The target is a MerR family transcriptional regulator from Calditrichota, possibly a single domain of it, and the starting design is a 124-residue nanobody. All structures are predicted, and the binding outcomes are computed from them rather than measured.

Target sequence: MDGKEGNGFLRVKEVCELVGITPHTLRYWEKEFSDHLVPRRSAGGHRLYDDHHVRLLLEIKHLLKKELYSIQGARKKLATRRVGFGEKKVEGR

Starting design: QVQLVESGGGLVQAGGSLRLSCAASERISSFLLMGWFRQAPGKEREFVAAILWKFGSADYADSVKGRFTISRDNNKNTISLQMNSLKPEDTAVYYCAAVRPGEDGYLQEDYDHWGQGTQVTVSS

Co-folded model of the target and the binder:
């Protein structure tokens, strides 16, 4: 049963809504970022996504959508594993 | 139209504790991230802590790690910041802030919703 550890997992629809991507995009990124983005499977074979997956997806989205990296550029950036929320930019509002 | 309202600020002696709360005008579960930032007079606003709402997992600034704990309270529709072992350097206005799901960013500049702040003063 998914969520045995206090509902710590999302399914495809839920993770897509949270991150703001389509299921097609999610599958594409799983293929292109397969060294990092490997979903878990439930006993019934359903894809499951945990906290780590969501953090990775948010970072991939940021790299591709805001920083405009190519897929290969984003792969290189992920290799440094810089994940964190609330990082400062140069002072300003 | 979301409104964030902080409470729990005040004056405390060094070594003491305070607990801040942030209430939202909509369900907090509708946000991707919620967090705490602070700004001392004459300094830039700095990150303190954030929580990924869906999982309850947290990130902390190095300066507060081990002393501060961010948490969520589903029953009260709030997030909280438990601040232990307070130092004079923790004196600042503390702001609650949030990011909605589906937005393209998660850095300080991408938090679109901010409270008005609550003053925390730590005396030596």
């Amino acid at each position: 049963m998914d969520g045995k550890e206090g509902n710590g997992f999302l399914r495809v629809k839920e993770v897509c809504e949270l991150v703001g991507i389509t299921p097609h995009t999610l599958r594409y990124w799983e293929k292109e970022f397969s060294d990092h983005l490997v979903p878990r499977r439930s006993a019934g074979g359903h894809r499951l996504y945990d906290d780590h997956h969501v953090r990775l997806l948010l970072e991939i989205k940021h790299l591709l959508k805001k920083e405009l990296y190519s897929i290969q550029g984003a792969r290189k950036k992920l290799a440094t594993r810089r994940v964190g929320f609330g990082e400062k930019k140069v002072e300003g509002r | 139209q979301v409104q964030l309202v902080e409470s729990g600020g005040g004056l405390v002696q060094a070594g003491g504790s305070l607990r801040l709360s942030c209430a939202a005008s909509e369900r907090i579960s509708s946000f991707l991230l919620m967090g705490w930032f602070r700004q001392a007079p004459g300094k830039e606003r700095e990150f303190v802590a954030a929580i990924l709402w869906k999982f309850g997992s947290a990130d902390y600034a190095d300066s507060v790690k081990g002393r501060f704990t961010i948490s969520r309270d589903n029953n009260k529709n709030t997030i909280s910041l438990q601040m232990n072992s307070l130092k004079p350097e923790d004196t600042a206005v503390y702001y609650c802030a949030a990011v909605r799901p589906g937005e393209d960013g998660y850095l300080q500049e991408d938090y679109d919703h901010w409270g008005q702040g609550t003053q925390v003063t730590v005396s030596s």

Numbering is sequential along each chain and follows no antibody scheme. The nanobody sits against a helical surface and the loop near the target's C-terminus. CDR2 covers target Leu10, Asp51, Val54 and Arg55, while Leu32 of CDR1 rests on target Leu18 and Leu58. CDR3 runs from target Leu18 past Lys61, His62 and Lys66, then forms backbone hydrogen bonds with target Gly86 and Glu87. Target Phe85 lies among binder Leu33, Phe47, Asp59 and Tyr106. Each design is built on and compared with the template, the best design up to that point.

## Design 1: L52R and G102N

In CDR2, Leu52 touches target Val54. In CDR3, the backbone of Gly102 hydrogen-bonds to target Leu18 and Lys61. Once L52R and G102N are introduced, the predicted interaction weakens sharply. No reliable pose emerges, and the template stands. Either a charge at a nonpolar contact or a side chain on a closely fitted glycine could be responsible.

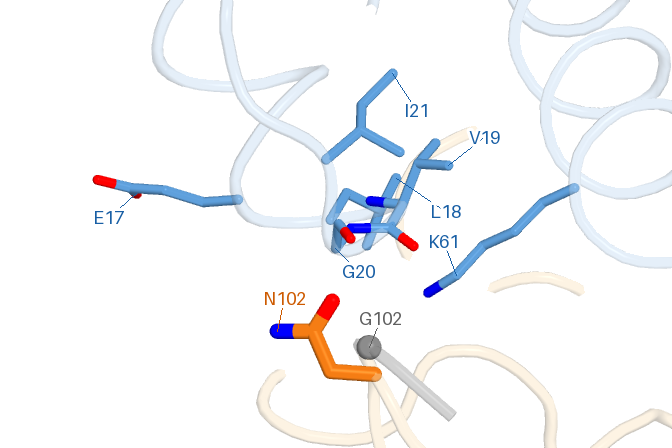
G102N laid onto the template's pose near target Leu18 and Lys61, with the old side chain gray, the new one orange and target residues blue. In every panel, a dashed line is a polar contact in that particular model; the description keeps to bonds found in a majority of the models.

## Design 2: Y106L

Tyr106 of CDR3 lies against target Leu58, Glu59, His62, Gly84 and Phe85, and bonds backbone to backbone with Gly86. The computed verdict on Y106L is a gain, and this design becomes the template. Leucine keeps the backbone bond and the contacts with target Glu59, His62 and Phe85, while binder Leu52 now reaches target Asp51. A smaller nonpolar side chain may let the surfaces settle together more easily.

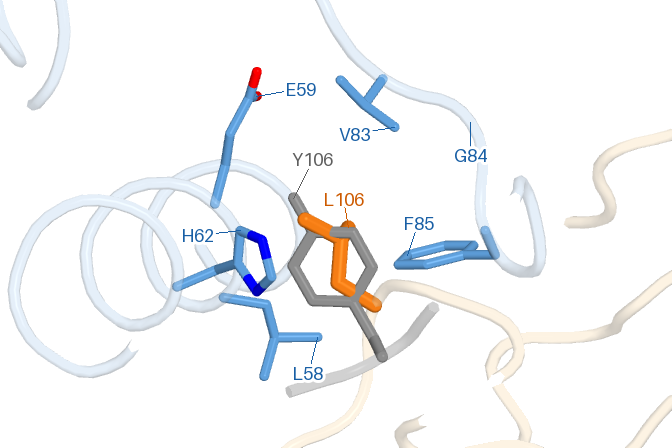
Y106L beside target Leu58, Glu59, His62 and Phe85.

## Design 3: L107V

Leu107 of CDR3 contacts target His62, Glu87 and Lys89. With L107V, the binder is expected to bind about as tightly as the template, which is retained. Valine still meets target His62 and trades the other partners for Lys88, suggesting some latitude in nonpolar shape here.

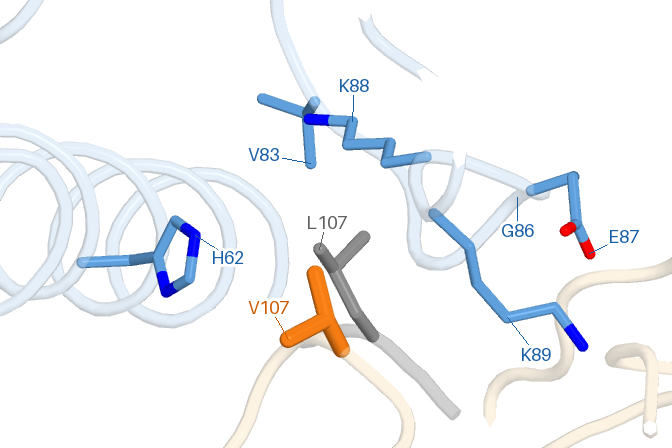
L107V among target His62, Glu87, Lys88 and Lys89.

## Design 4: L33S and A58S

Leu33 of CDR1 rests on target Phe85, and Ala58 of CDR2 only grazes target Arg55. In the L33S/A58S variant, the binder's predicted hold is far weaker, so neither mutation is kept. Ser33 has no persistent target contact, Ser58 remains marginal, and binder Leu106 slips from target His62 toward Leu58. Lost nonpolar cover for target Phe85 is the likelier cause, although the mutations are not separated.

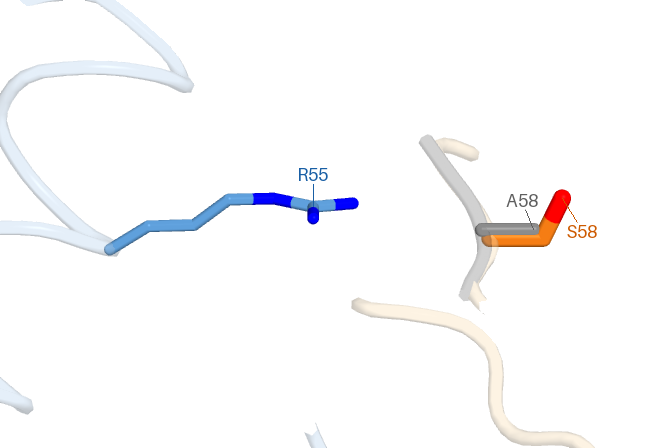
A58S next to target Arg55.

## Design 5: L52N

Binder Leu52 touches target Asp51 and Val54 in the template. The modelled outcome of L52N is a severe destabilization of the complex, and leucine stays. The binder can no longer be placed with confidence. Asparagine is close to leucine in size, which suggests that this site needs nonpolar character as well as bulk.

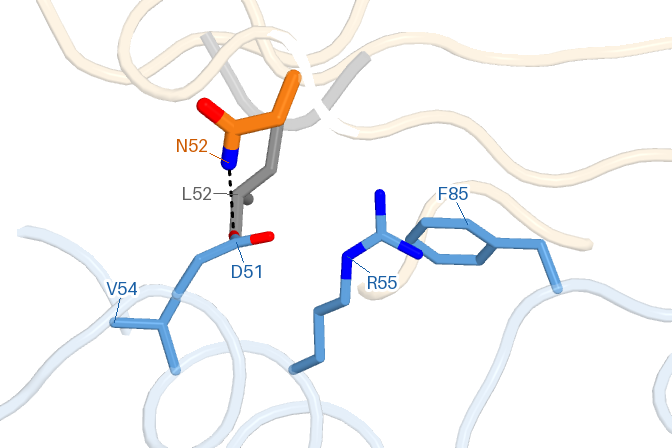
L52N among target Asp51, Val54, Arg55 and Phe85.

## Design 6: L52E and D59I

Leu52 again is changed at its contact with target Asp51 and Val54, this time with Asp59 of CDR2, which forms a salt bridge with target Arg55 and a hydrogen bond to the Phe85 backbone. The binder bearing L52E and D59I is predicted to engage the target far less tightly than the template does. It has no dependable pose and is set aside. Glutamate would bring like charge near target Asp51, and isoleucine cannot make aspartate's polar bonds, so either might suffice.

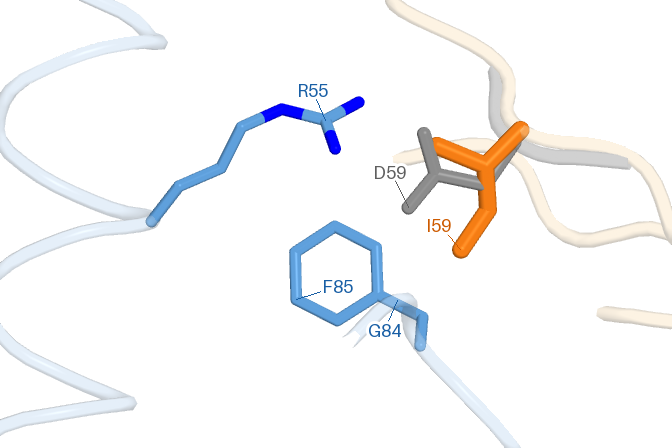
D59I laid onto the template's pose near target Arg55, Gly84 and Phe85.

## Design 7: G105L and L107N

In CDR3, Gly105 skims target Leu58 and Phe85, while Leu107 meets target His62, Glu87 and Lys89. Once G105L and L107N are introduced, the modelled interaction weakens greatly, and the template is unchanged. Leu105 finds no lasting partner, Asn107 only brushes the target, and binder Leu106 leaves target Phe85. A distorted loop, lost nonpolar contact at position 107, or both could account for this.

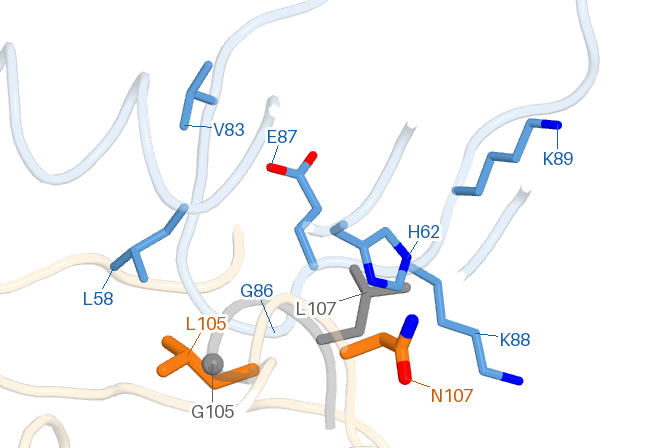
G105L and L107N near target Leu58, His62, Glu87 and Lys89.

## Design 8: G105S

Binder Gly105, at the fringe of target Leu58 and Phe85, is now mutated alone. For G105S the computed verdict is a loss, and glycine is retained. The Ser105 backbone bonds to target Lys61, and binder Tyr111 to the target Phe85 backbone. However, binder Asp104 loses its salt bridge with target Lys61, and Leu106 its backbone bond with target Gly86. Even a small side chain seems to disturb a loop shape that glycine permits.

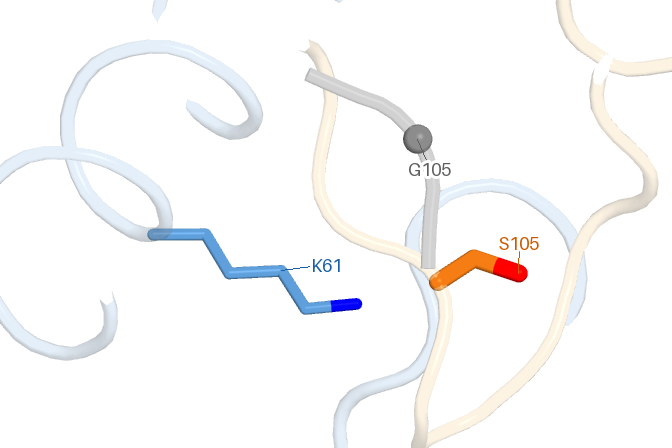
G105S near target Lys61, with the template binder laid onto the new pose.

## Design 9: P101I and Q108E

In CDR3, Pro101 touches target Leu18, and Gln108 lies along target Lys88 while bonding backbone to backbone with Glu87. With P101I and Q108E, the binder is expected to bind about as tightly as before, so the template stands. Ile101 maintains the contact with target Leu18. Glu108 keeps the backbone bond and adds a salt bridge with target Lys88, but this charge match brings the pair no evident benefit.

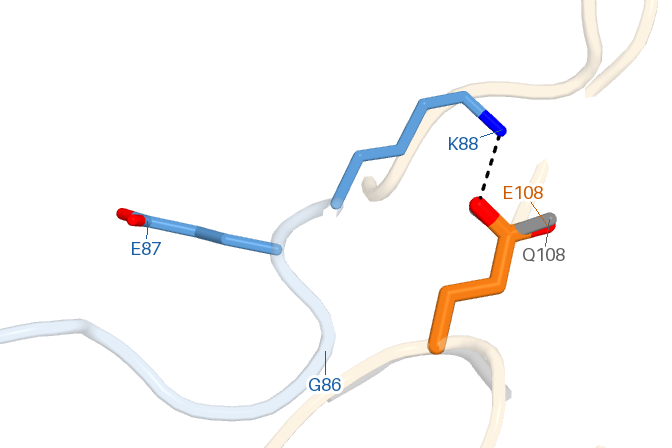
Q108E beside target Gly86, Glu87 and Lys88.

## Design 10: P101T

Binder Pro101 sits against target Leu18. In the P101T variant, the predicted hold on the target is essentially unchanged, and the mutation is not adopted. Threonine makes the same contact, though binder Leu52 loses touch with target Asp51. The proline ring appears dispensable here.

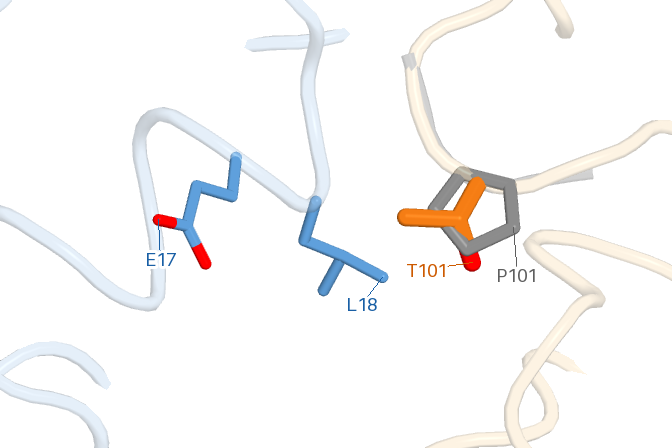
P101T beside target Glu17 and Leu18.

## Design 11: W53V and Q108E

Trp53 of CDR2 has no consistent target contact, whereas Gln108 adjoins target Glu87 and Lys88. Together, W53V and Q108E are predicted to stabilize the complex, and both enter the template. Glu108 again pairs with target Lys88, which framework Glu44 now also touches, while Val53 stays off the target. The salt bridge may help, but it gave no gain in design 9, and valine could act indirectly through the shape of CDR2. Neither mutation can be credited alone.

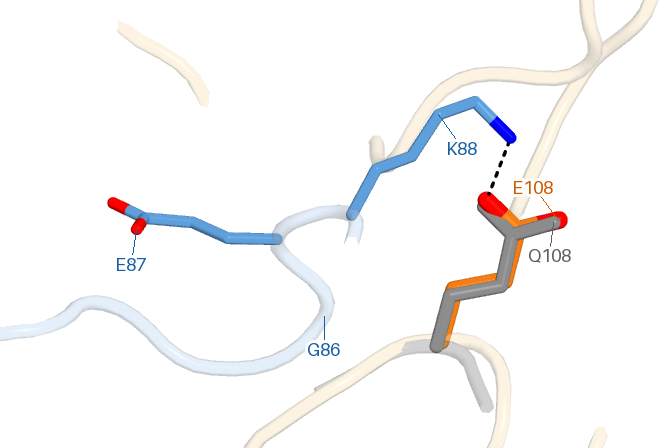
Q108E with target Gly86, Glu87 and Lys88.

## Design 12: D104G

Asp104 of CDR3 forms a salt bridge with target Lys61. The binder bearing D104G is expected to engage the target about as tightly as the template, which keeps its aspartate. Gly104 bonds to target Lys61 through its backbone, binder Tyr111 gains contact with target Phe85, and binder Leu106 loses target His62. The new interactions may offset those lost, leaving the salt bridge replaceable.

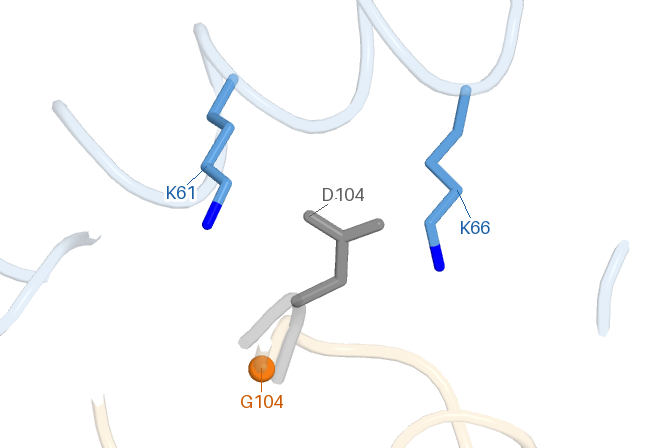
D104G near target Lys61 and Lys66.

## Design 13: L52R

In the current template, binder Leu52 lies against target Phe85. Once L52R is introduced alone, the predicted interaction weakens drastically, and the mutation is discarded. No credible pose is found. As with asparagine and glutamate, a polar group probably fits poorly beside target Val54 and Phe85. This mutation could by itself explain design 1, leaving the effect of G102N unknown.

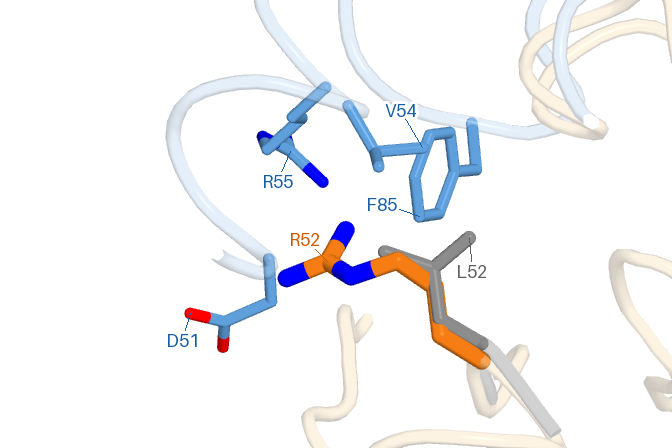
L52R laid onto the template's pose among target Asp51, Val54, Arg55 and Phe85.

## Design 14: S57G

Ser57 of CDR2 touches and hydrogen-bonds to target Asp51. S57G returns a computed verdict of loss, so serine remains. Glycine makes only glancing contact with target Asp51 and Arg55. Removal of the hydroxyl, a good donor for a carboxylate, is the probable reason.

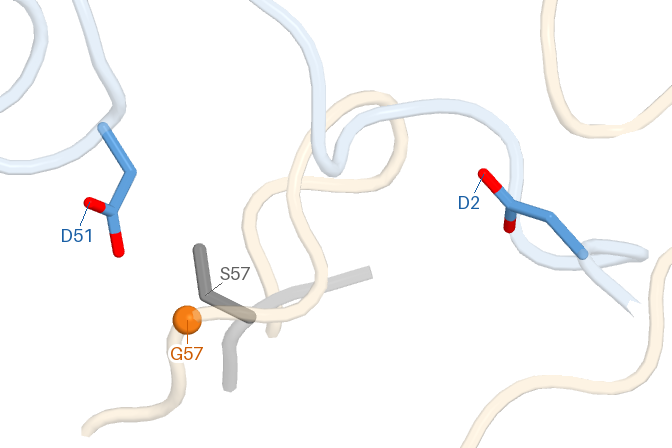
S57G near target Asp2 and Asp51.

## Design 15: P101I

Binder Pro101 still contacts target Leu18, in a template that now includes Val53 and Glu108. With P101I, the binder is expected to bind more tightly, and this design becomes the template. Isoleucine touches the same target residue, and binder Glu44 loses its contact with target Lys88. A better nonpolar fit is plausible, but the contacts do not explain the gain, and the neutral result of design 9 suggests that it depends on the surrounding sequence.

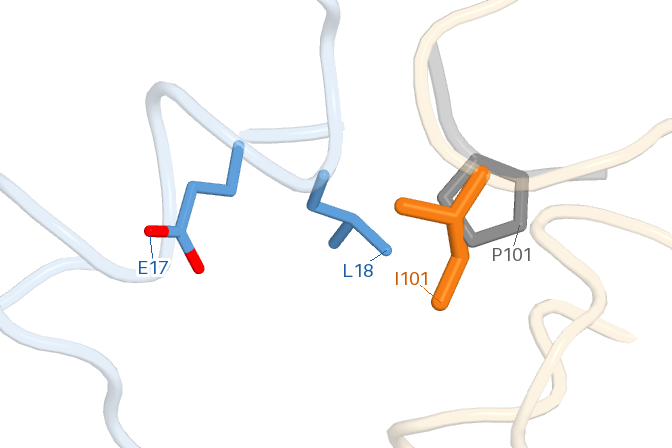
P101I beside target Glu17 and Leu18.

## Design 16: F55W and L107M

Phe55 of CDR2 nestles among target Gly8, Leu10, Asp50, Asp51 and Val54, and Leu107 meets target His62, Glu87 and Lys89. In the F55W/L107M variant, the modelled hold is weaker, and neither mutation is carried forward. Trp55 adds a hydrogen bond to the target Gly8 backbone and reaches target Leu18, while Met107 extends to target Val83 and Lys88. Binder Ser57, however, sits less closely against target Asp51. Broader contact may come at the cost of fit, through either mutation.

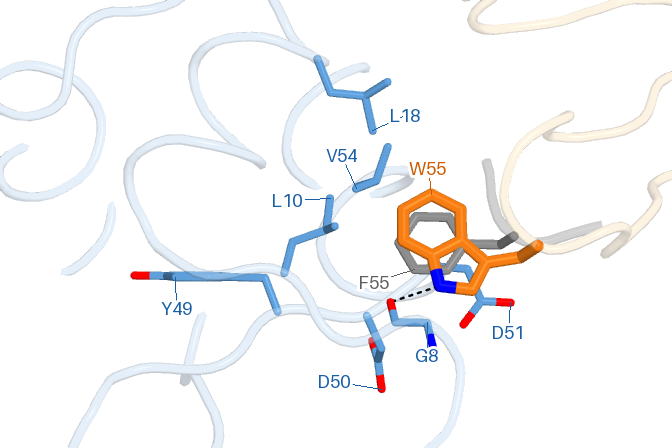
F55W among target Gly8, Leu10, Leu18, Asp50, Asp51 and Val54.

## Design 17: L33D and S57N

Binder Leu33 covers target Phe85, and Ser57 hydrogen-bonds to target Asp51. The computed outcome of L33D with S57N is a strongly destabilized complex, and the template is retained. The pose becomes too uncertain to assign contacts. A carboxylate against a phenyl ring is likely to be costly, echoing the polar replacement in design 4, though Asn57 may also contribute.

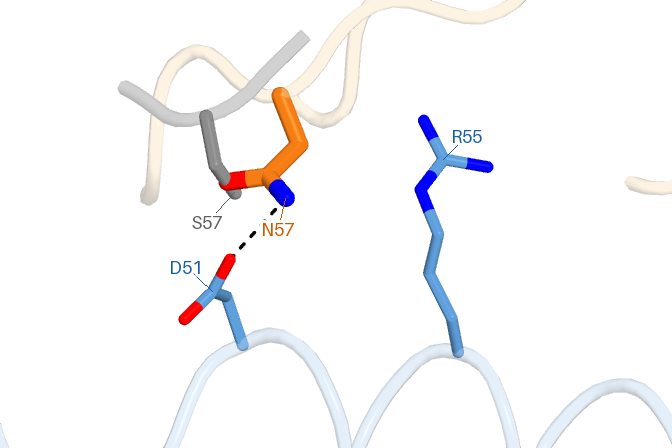
S57N near target Asp51 and Arg55.

## Design 18: G102L

Binder Gly102 uses its backbone to bond with target Leu18 and Lys61. The binder bearing G102L is predicted to engage the target far less tightly than the template does, so glycine is kept. Leu102 loses both bonds and merely skirts target Gly20. The pose shifts: binder Glu109 pairs with target Lys61, while binder Phe37, Arg45 and Lys54 lose their contacts with target Gly86, Lys88 and Leu10, respectively. A side chain here probably prevents the close approach of the backbones.

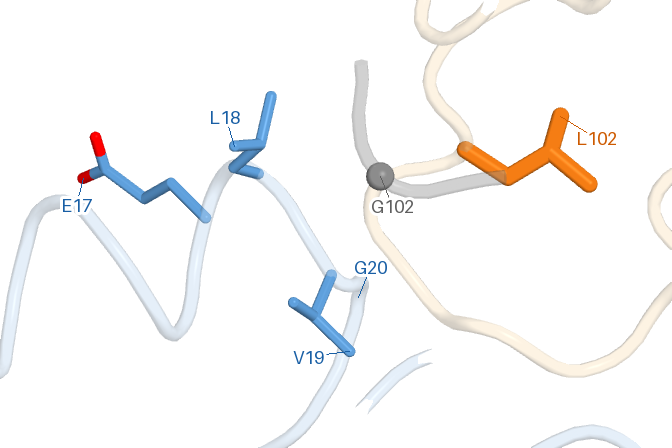
G102L near target Glu17, Leu18, Val19 and Gly20.

## Design 19: I101V

Binder Ile101 rests against target Leu18. Once I101V is introduced, the predicted interaction persists at about the same strength, and the template keeps isoleucine. Valine preserves the contact, so the extra methylene of isoleucine seems to matter little.

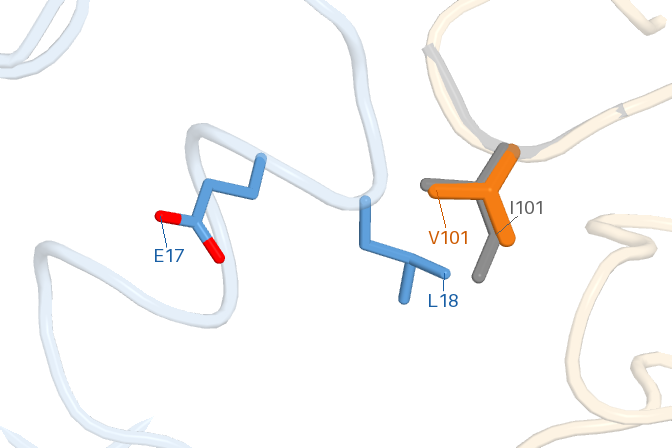
I101V beside target Glu17 and Leu18.

## The resulting design and the target's preferences

The best design overall is design 15, which carries W53V, P101I, Y106L and Q108E. It is predicted to bind far better than the starting design, and its interface is modelled with confidence.

Final sequence: QVQLVESGGGLVQAGGSLRLSCAASERISSFLLMGWFRQAPGKEREFVAAILVKFGSADYADSVKGRFTISRDNNKNTISLQMNSLKPEDTAVYYCAAVRIGEDGLLEEDYDHWGQGTQVTVSS

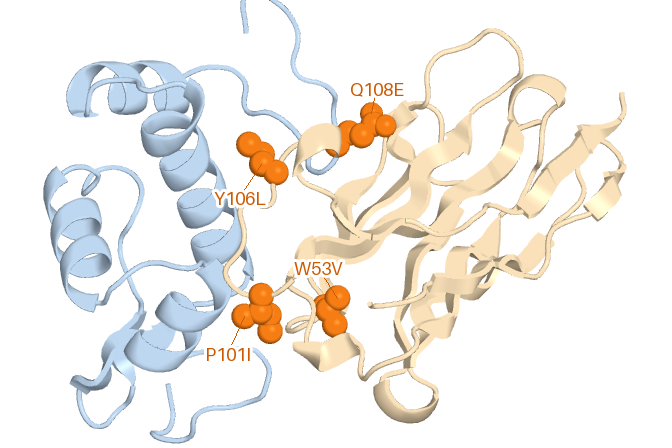
The whole final complex, with the target pale blue, the binder pale orange and side chains that differ from the start as orange spheres.

The predictions favor nonpolar cover for target Val54 and Phe85. Binder Leu52 is the clearest case, since every polar or charged replacement tried abolishes a reliable pose. Leu33 appears to serve similarly, although it is only changed alongside other mutations. Leucine is preferred to tyrosine at binder position 106, and isoleucine or valine suits position 101 against target Leu18. Position 107 accepts leucine or valine beside target His62.

Among polar contacts, the predictions favor binder Ser57 as a hydrogen-bond donor to target Asp51. Acidic residues at binder positions 104, 108 and 110 complement target Lys61, Lys66 and Lys88, but Asp104 is replaceable and Glu108 helps only in combination with Val53. Binder Phe55 and Asp59 are reasonable to retain, though neither is tested alone.

Finally, the predictions favor glycine at binder positions 102 and 105, which seems to preserve the backbone bonds from CDR3 to target Leu18 and Gly86. The changes to avoid are side chains at these glycines, polar groups in the nonpolar patch around target Phe85, and extra bulk chosen merely to touch more of the target.